Target, a DUF4143 domain-containing protein (residues unprefixed): MENLISSLPDGVTPWFYRTAAGAEIDLVIEVNARKKIAIEIKRSLSPSTSKGFAIGSEDVGATDCFIVYPHRERFALNKYTSAIPLLDMMKELRNIRSS

Starting antibody Fv (heavy chain H:, light chain L:, each numbered sequentially): VH: DVQLQESGPGLVKPSQSLSLTCTVTGYSITSISYWNWIRQFPGNELEWMGYISYDGDIYYNPSLKSRISITRDTSKNQFFLQLNPVTTEDTATYYCARDDIRKRIIAYWGQGTLVTVSA VL: DIKMTQSPSLMSASPGEKVTMTCSASSSIELVYWYQQKPRSSPKPWIYLTDRLLSGVPARFSGSGSGTSYSLTISSMEAEDAATYYCQQNSRNPETFGAGTKLEIK

Computed backbone of the complex, before any changes:
């Protein structure tokens, strides 16, 4: 978590999101009026999306979703969500201010 | 008022190429969303064929292997389907469609265009 | 690929009857989506995120399920509900649809 937050450009404020109904997003980042990133962190070597993450992503209006996991490969789980290594996610976050 | 309209030849011979255009009005294809091709066979079964994203990323259904190509022309606000070569099993109604990215559902469908593959 | 199996393929109901149709996934998925299609029309989005109704969908419709088993329920059949209903998953590429349940009015 701290490595991801420290990768954010100045002026970008992260959030977390949780509901009693089980929606959970570890990190929400508003890039601009039209782009919002949702991140879930998992320890599984075979990451999958969860119902709570998908529902939470709709609730917050996320446009780009990532599952950070402890492997080397970045790949698309589906249209909306990619599995991504921690270092690759940190690189993505450092570059979010580039138009 | 997002509108999608499919266009192209309604009859194609086997072993030739099927080419369709989706013309989009009321929404830019470079705005955040996903642009799909879906087809419906004469028995009413639906097959998702693939997409091109708002930033040009592409995914093809593996069932279509190297036969499918999806491209776009952002200056005309159009995206395209090419299927080559075709057989009579490719006879279907072809839809272009846009996601509602927040709801994650294919929300805006064209009217569909029937393509018959026949000798 | 995740195969979506809908049952029954065809059913009839009288006005006022409760209708339930099912959609099974070949492996566990998170969420399911439903579309309504009437003859000579495109599919319409109907239910998203398993149990949320699209705007304009009558409250008599509901969705439920988890894992590999999902359902669409109409609490009281009306003539306008006669249509074909498709379930869909987009949890894993490629996205896949069920073969549909055709619902007729008696």

All structures and binding changes here are computational predictions, not experimental observations.

## Mutant 1

H:N36W + H:R102Y — predicted call: worse than the starting design. H:N36 hydrogen-bonds to K79, whereas tryptophan only rests against it. Tyrosine at H:102 touches G61 and T63 but gives up arginine's bond to the E58 backbone. Losing these polar contacts may be the cost, and the starting design remains the current lead.

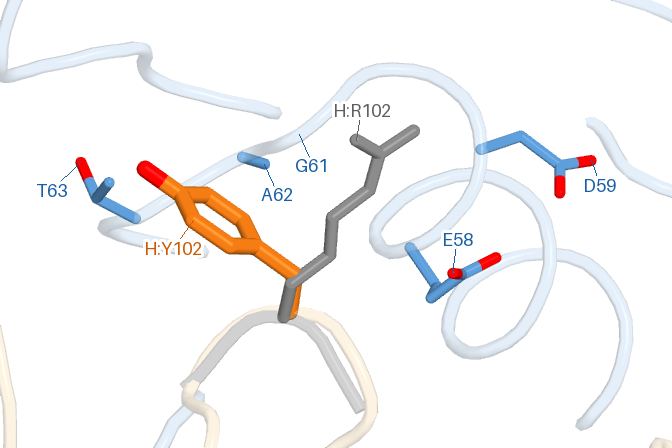
H:R102Y near E58, G61 and T63, with the old side chain gray, the new one orange and target residues blue. Dashes in these pictures mark polar contacts in a single prediction; the discussion ignores those that don't recur across predictions.

## Mutant 2

In the H:Y54R + H:R104Y + L:N93Y mutant, the predicted interaction with the target is weakened. L:Y93 spreads over A76 through K79 and bonds to the K79 backbone, while H:Y104 still lies against Y80. Only a faint H:54 contact with D64 and the H:R102 contact with G61 disappear, so the contacts do not readily explain the decline.

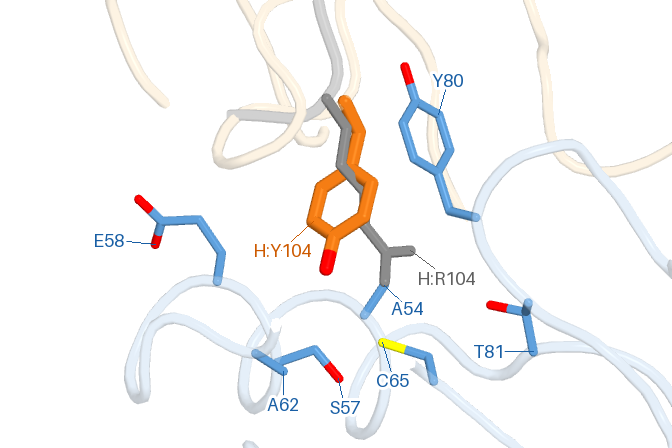
H:R104Y with nearby target residues, including A54, Y80 and T81.

## Mutant 3

Next is H:S31E + L:L49N. Predicted call: does little to binding. Glutamate at H:31 only grazes R34, forming no salt bridge, and asparagine at L:49 loosens leucine's contact with E58. Neither is kept.

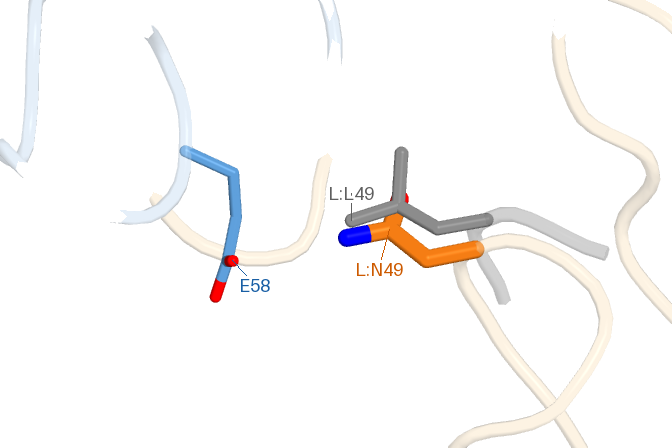
L:L49N beside target E58.

## Mutant 4

The H:D99L + L:E30H + L:E95L mutant is predicted to be a far weaker binder than the current lead. It cannot be placed reliably on the target, so its contacts are unknown. In the lead, L:E30 touches T49 and S50, and both H:D99 and L:E95 form salt bridges with K79. Replacing both acids with leucine plausibly leaves that lysine's charge uncompensated.

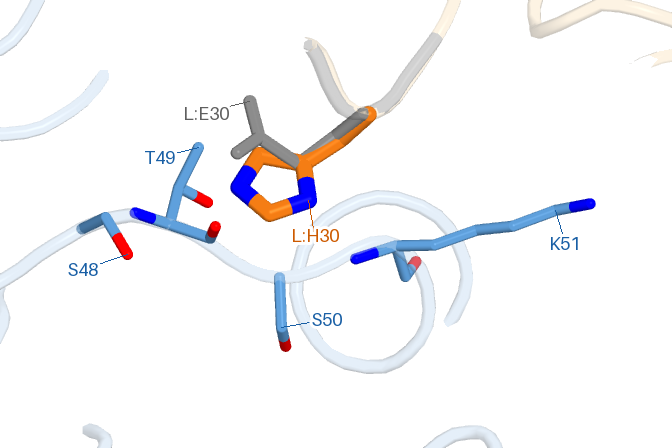
L:E30H overlaid on the current lead's pose, near T49, S50 and K51.

## Mutant 5

For H:D100W + H:I105M, computed binding is about steady. Both sit in CDR-H3, but H:100 makes no lasting target contact as either residue, and H:105 only brushes Y80. Nearby, H:K103 gains a salt bridge with E58 and H:R104 reaches A54, while H:I101 leaves Y80. The lead is unchanged.

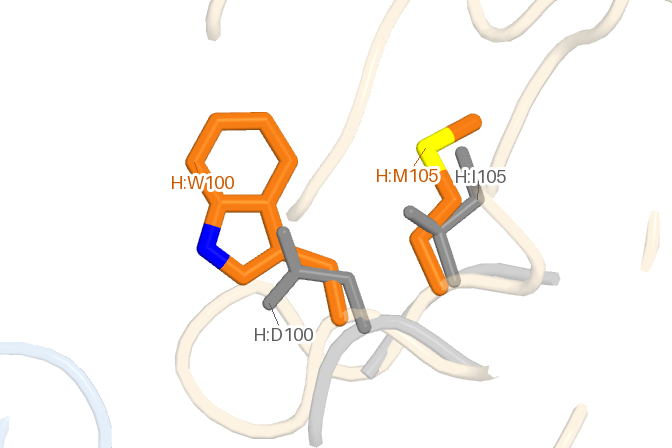
H:I105M and H:D100W, with no target residue close enough to draw.

## Mutant 6

H:Y51E + H:R104V + L:R52F — predicted call: far worse. No dependable complex emerges. In the lead, H:Y51 lies against K79, H:R104 against Y80, and L:R52 pairs with the helix acids E58 and D59. Phenylalanine cannot replace those salt bridges, but any of the three substitutions could contribute.

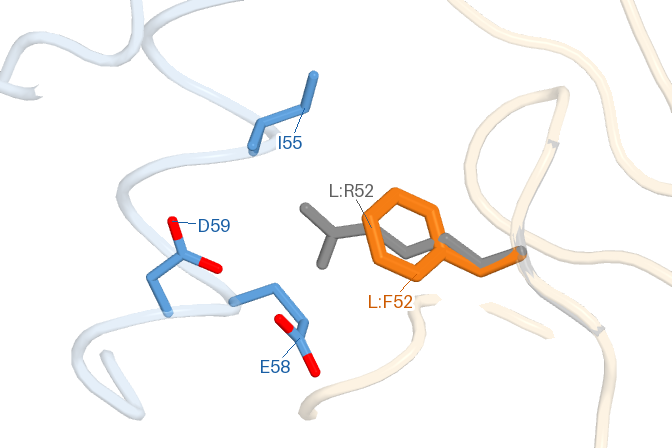
L:R52F overlaid on the current lead's pose, near I55, E58 and D59.

## Mutant 7

In the H:S31R + H:Y34F mutant, the modelled interaction is roughly preserved. H:R31 brings a like charge near R34. H:F34 keeps tyrosine's ring contacts with K79 and Y80 but loses the hydrogen bond to the K79 backbone, suggesting that the hydroxyl is dispensable. Neither substitution carries forward.

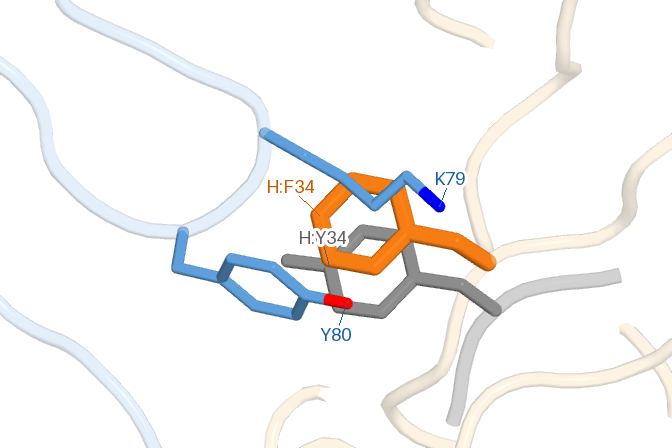
H:Y34F beside K79 and Y80.

## Mutant 8

Next is H:D99W + L:E30S. Predicted call: reduces binding. Tryptophan touches K79 and Y80 but loses aspartate's salt bridge to the first and hydrogen bond to the second. H:Y34 and H:I101 also come away from Y80. L:S30 trades packing for a bond to the T49 backbone. Bulk seems a poor replacement for charge at H:99, though that change is not isolated.

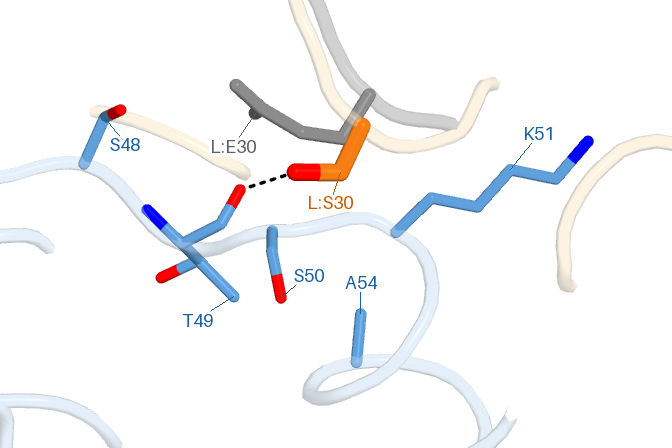
L:E30S near T49, S50 and K51.

## Mutant 9

The H:Y27I + L:R52E mutant is expected to bind more weakly than the current lead. H:27 has no stable target contact before or after. The likelier cause is the charge reversal in CDR-L2, which removes the salt bridges to E58 and D59. A new bridge between L:D51 and K51 apparently does not compensate.

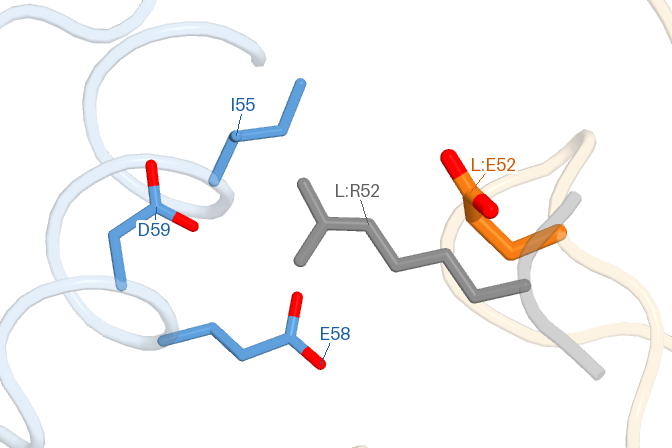
L:R52E near I55, E58 and D59.

## Mutant 10

For H:I32R + H:R102H, predicted binding is about steady. Arginine at H:32 keeps the T63 contact and pairs with D64, but puts a positive charge beside K35, where isoleucine packs. H:H102 stays against G61 and loses the E58 backbone bond. Gains and losses may cancel, and the lead stands.

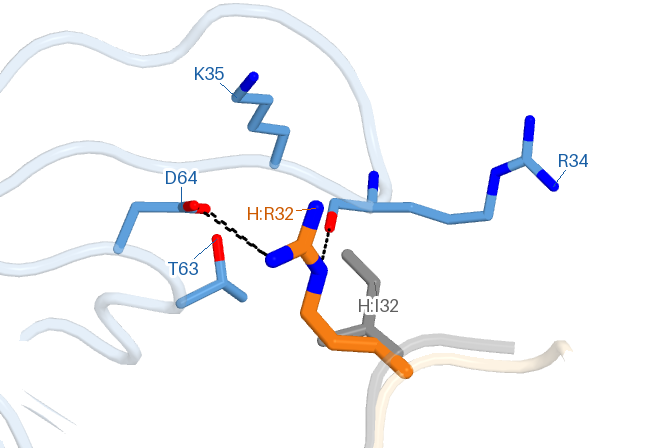
H:I32R among R34, K35, T63 and D64.

## Mutant 11

H:S31P + L:L31D + L:E95S — predicted call: worse. H:P31 merely skims R34. L:D31 turns a packing contact with K51 into a salt bridge, while L:S95 loses the bridge to K79. This suggests that pairing with K79 matters more, although the other two substitutions may carry their own costs.

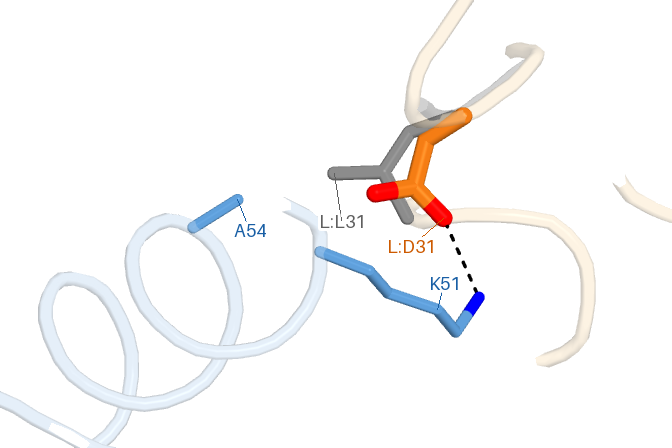
L:L31D beside K51 and A54.

## Mutant 12

In the H:Y34N + L:S91R mutant, the predicted interaction is strengthened. In CDR-L3, L:R91 keeps its main-chain bond to N78, and its longer side chain adds hydrogen bonds to S48 and the T49 backbone, while L:E30 leaves T49 and S50. H:N34 still touches K79 but loses the backbone bond and the contact with Y80, against which H:D99 now packs. The new polar contacts may drive the gain, but neither substitution is tested alone. Both enter the current lead.

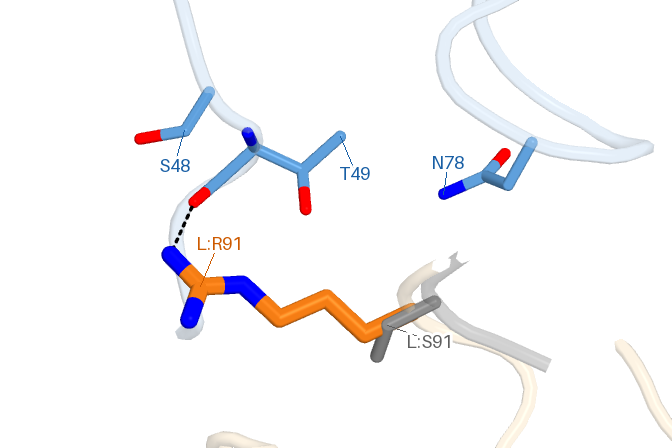
L:S91R with S48, T49 and N78.

## Mutant 13

Next is H:N34Q + H:D99E + H:I106V. Predicted call: sharply reduces binding. No reliable binding pose is found, although each substitution only adds or removes one carbon. All three positions border K79 in the lead, H:I106 only marginally. The site may need exact geometry, with little room for longer side chains even when charge is conserved.

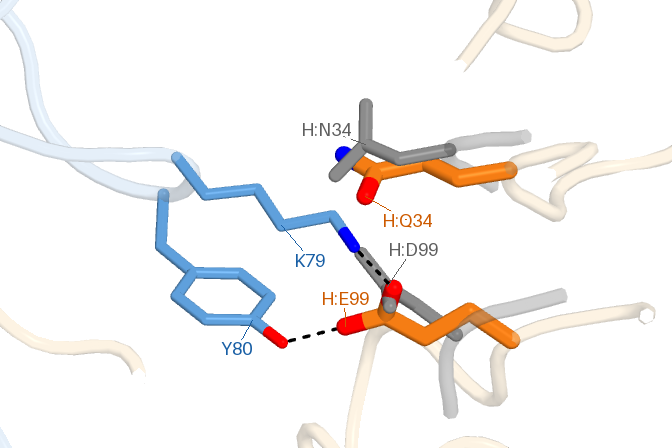
H:D99E and H:N34Q overlaid on the current lead's pose, beside K79 and Y80.

## Mutant 14

The L:Y48F + L:R91D mutant is predicted to be a stronger binder than the current lead. Framework residue L:F48 stays against E58 without tyrosine's hydrogen bond. L:D91 loses S48 but bonds to T49 and retains the main-chain link to N78. L:E30 regains S50, and H:R102 reaches the R34 backbone. Since both arginine and aspartate appear in improved designs, positive charge at L:91 seems unnecessary. This pair carries forward.

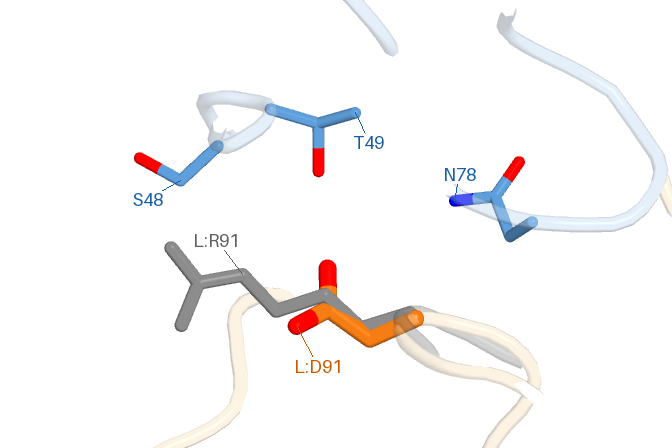
L:R91D with S48, T49 and N78.

## Mutant 15

For H:N34H + H:R102P + L:N93F, computed binding is higher. Histidine returns a ring to H:34, touching Y80 as well as K79, and L:F93 extends from N78 onto K79. Proline gives up arginine's bonds to the R34 and G61 backbones and sits against E58 and G61. The rings may enclose the lysine's hydrocarbon stem better, and proline may stiffen CDR-H3, but their shares cannot be separated. All three join the current lead.

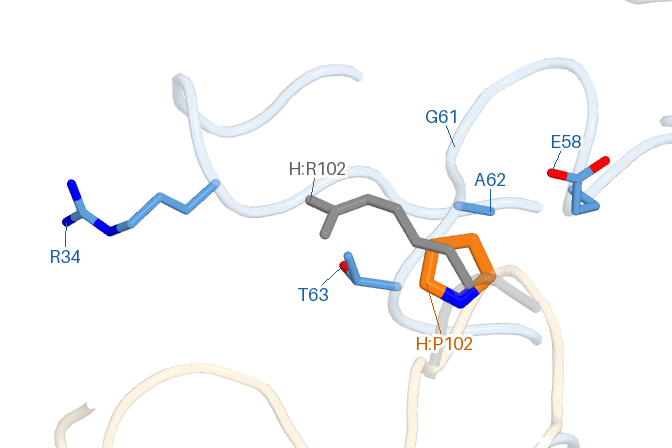
H:R102P near R34, E58, G61 and T63.

## Mutant 16

H:R104Y + H:I106M + L:F48H — predicted call: far worse. H:Y104 keeps A54 and Y80, exchanging arginine's hydrogen bond to T81 for bonds to S57 and Y80. L:H48 largely withdraws from E58, and H:106 stays marginal to K79. The contacts hardly account for so large a drop, though removing a positive charge near the acidic helix could contribute.

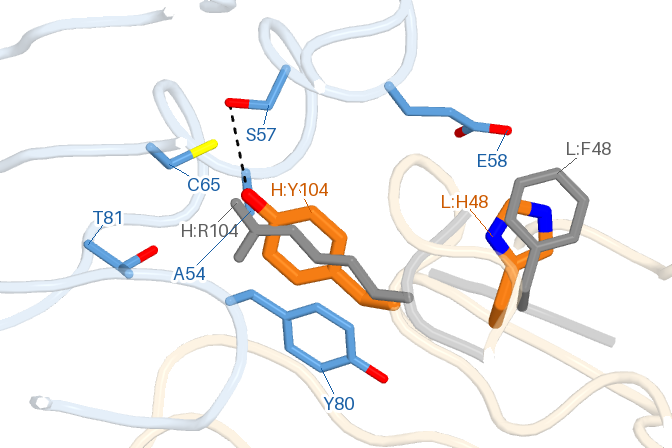
H:R104Y and L:F48H with A54, S57, E58, Y80 and T81.

## Final design

Mutant 15 is the best overall and is predicted to bind far better than the start, in a confidently modelled complex. Its net substitutions are H:Y34H + H:R102P + L:Y48F + L:S91D + L:N93F.

Final sequence: VH: DVQLQESGPGLVKPSQSLSLTCTVTGYSITSISHWNWIRQFPGNELEWMGYISYDGDIYYNPSLKSRISITRDTSKNQFFLQLNPVTTEDTATYYCARDDIPKRIIAYWGQGTLVTVSA VL: DIKMTQSPSLMSASPGEKVTMTCSASSSIELVYWYQQKPRSSPKPWIFLTDRLLSGVPARFSGSGSGTSYSLTISSMEAEDAATYYCQQNDRFPETFGAGTKLEIK

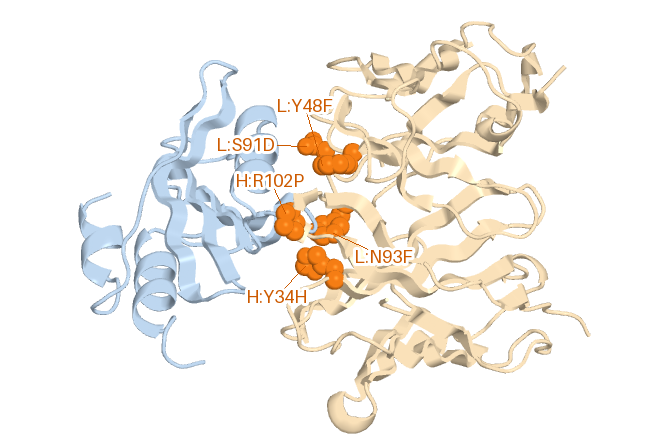
The final complex, with the target pale blue, the binder pale orange and side chains that differ from the start as orange spheres.

## What the target wants

The predictions favor a close-fitting, acidic site around K79 and Y80. Aspartate at H:99 and glutamate at L:95 pair with the lysine, H:N36 hydrogen-bonds to it, and rings at H:34, H:51 and L:93 surround it. At the helix bearing E58 and D59, they favor arginine at L:52, with nonpolar packing from L:F48 and H:P102. Arginine also appears preferred at H:104, where it spans A54, Y80 and T81: every mutant replacing it fares worse. L:91 accepts polar side chains of either charge while its backbone holds N78.

Because substitutions always come in groups, these preferences are inferences. The predictions argue against removing either acid at K79, enlarging H:99 or H:36, or stripping the positive charge from L:52 or H:104. They show little response to mutants altering H:100 or charging H:31, and an extra salt bridge at the rim does not appear to repay one lost at K79 or at E58 and D59.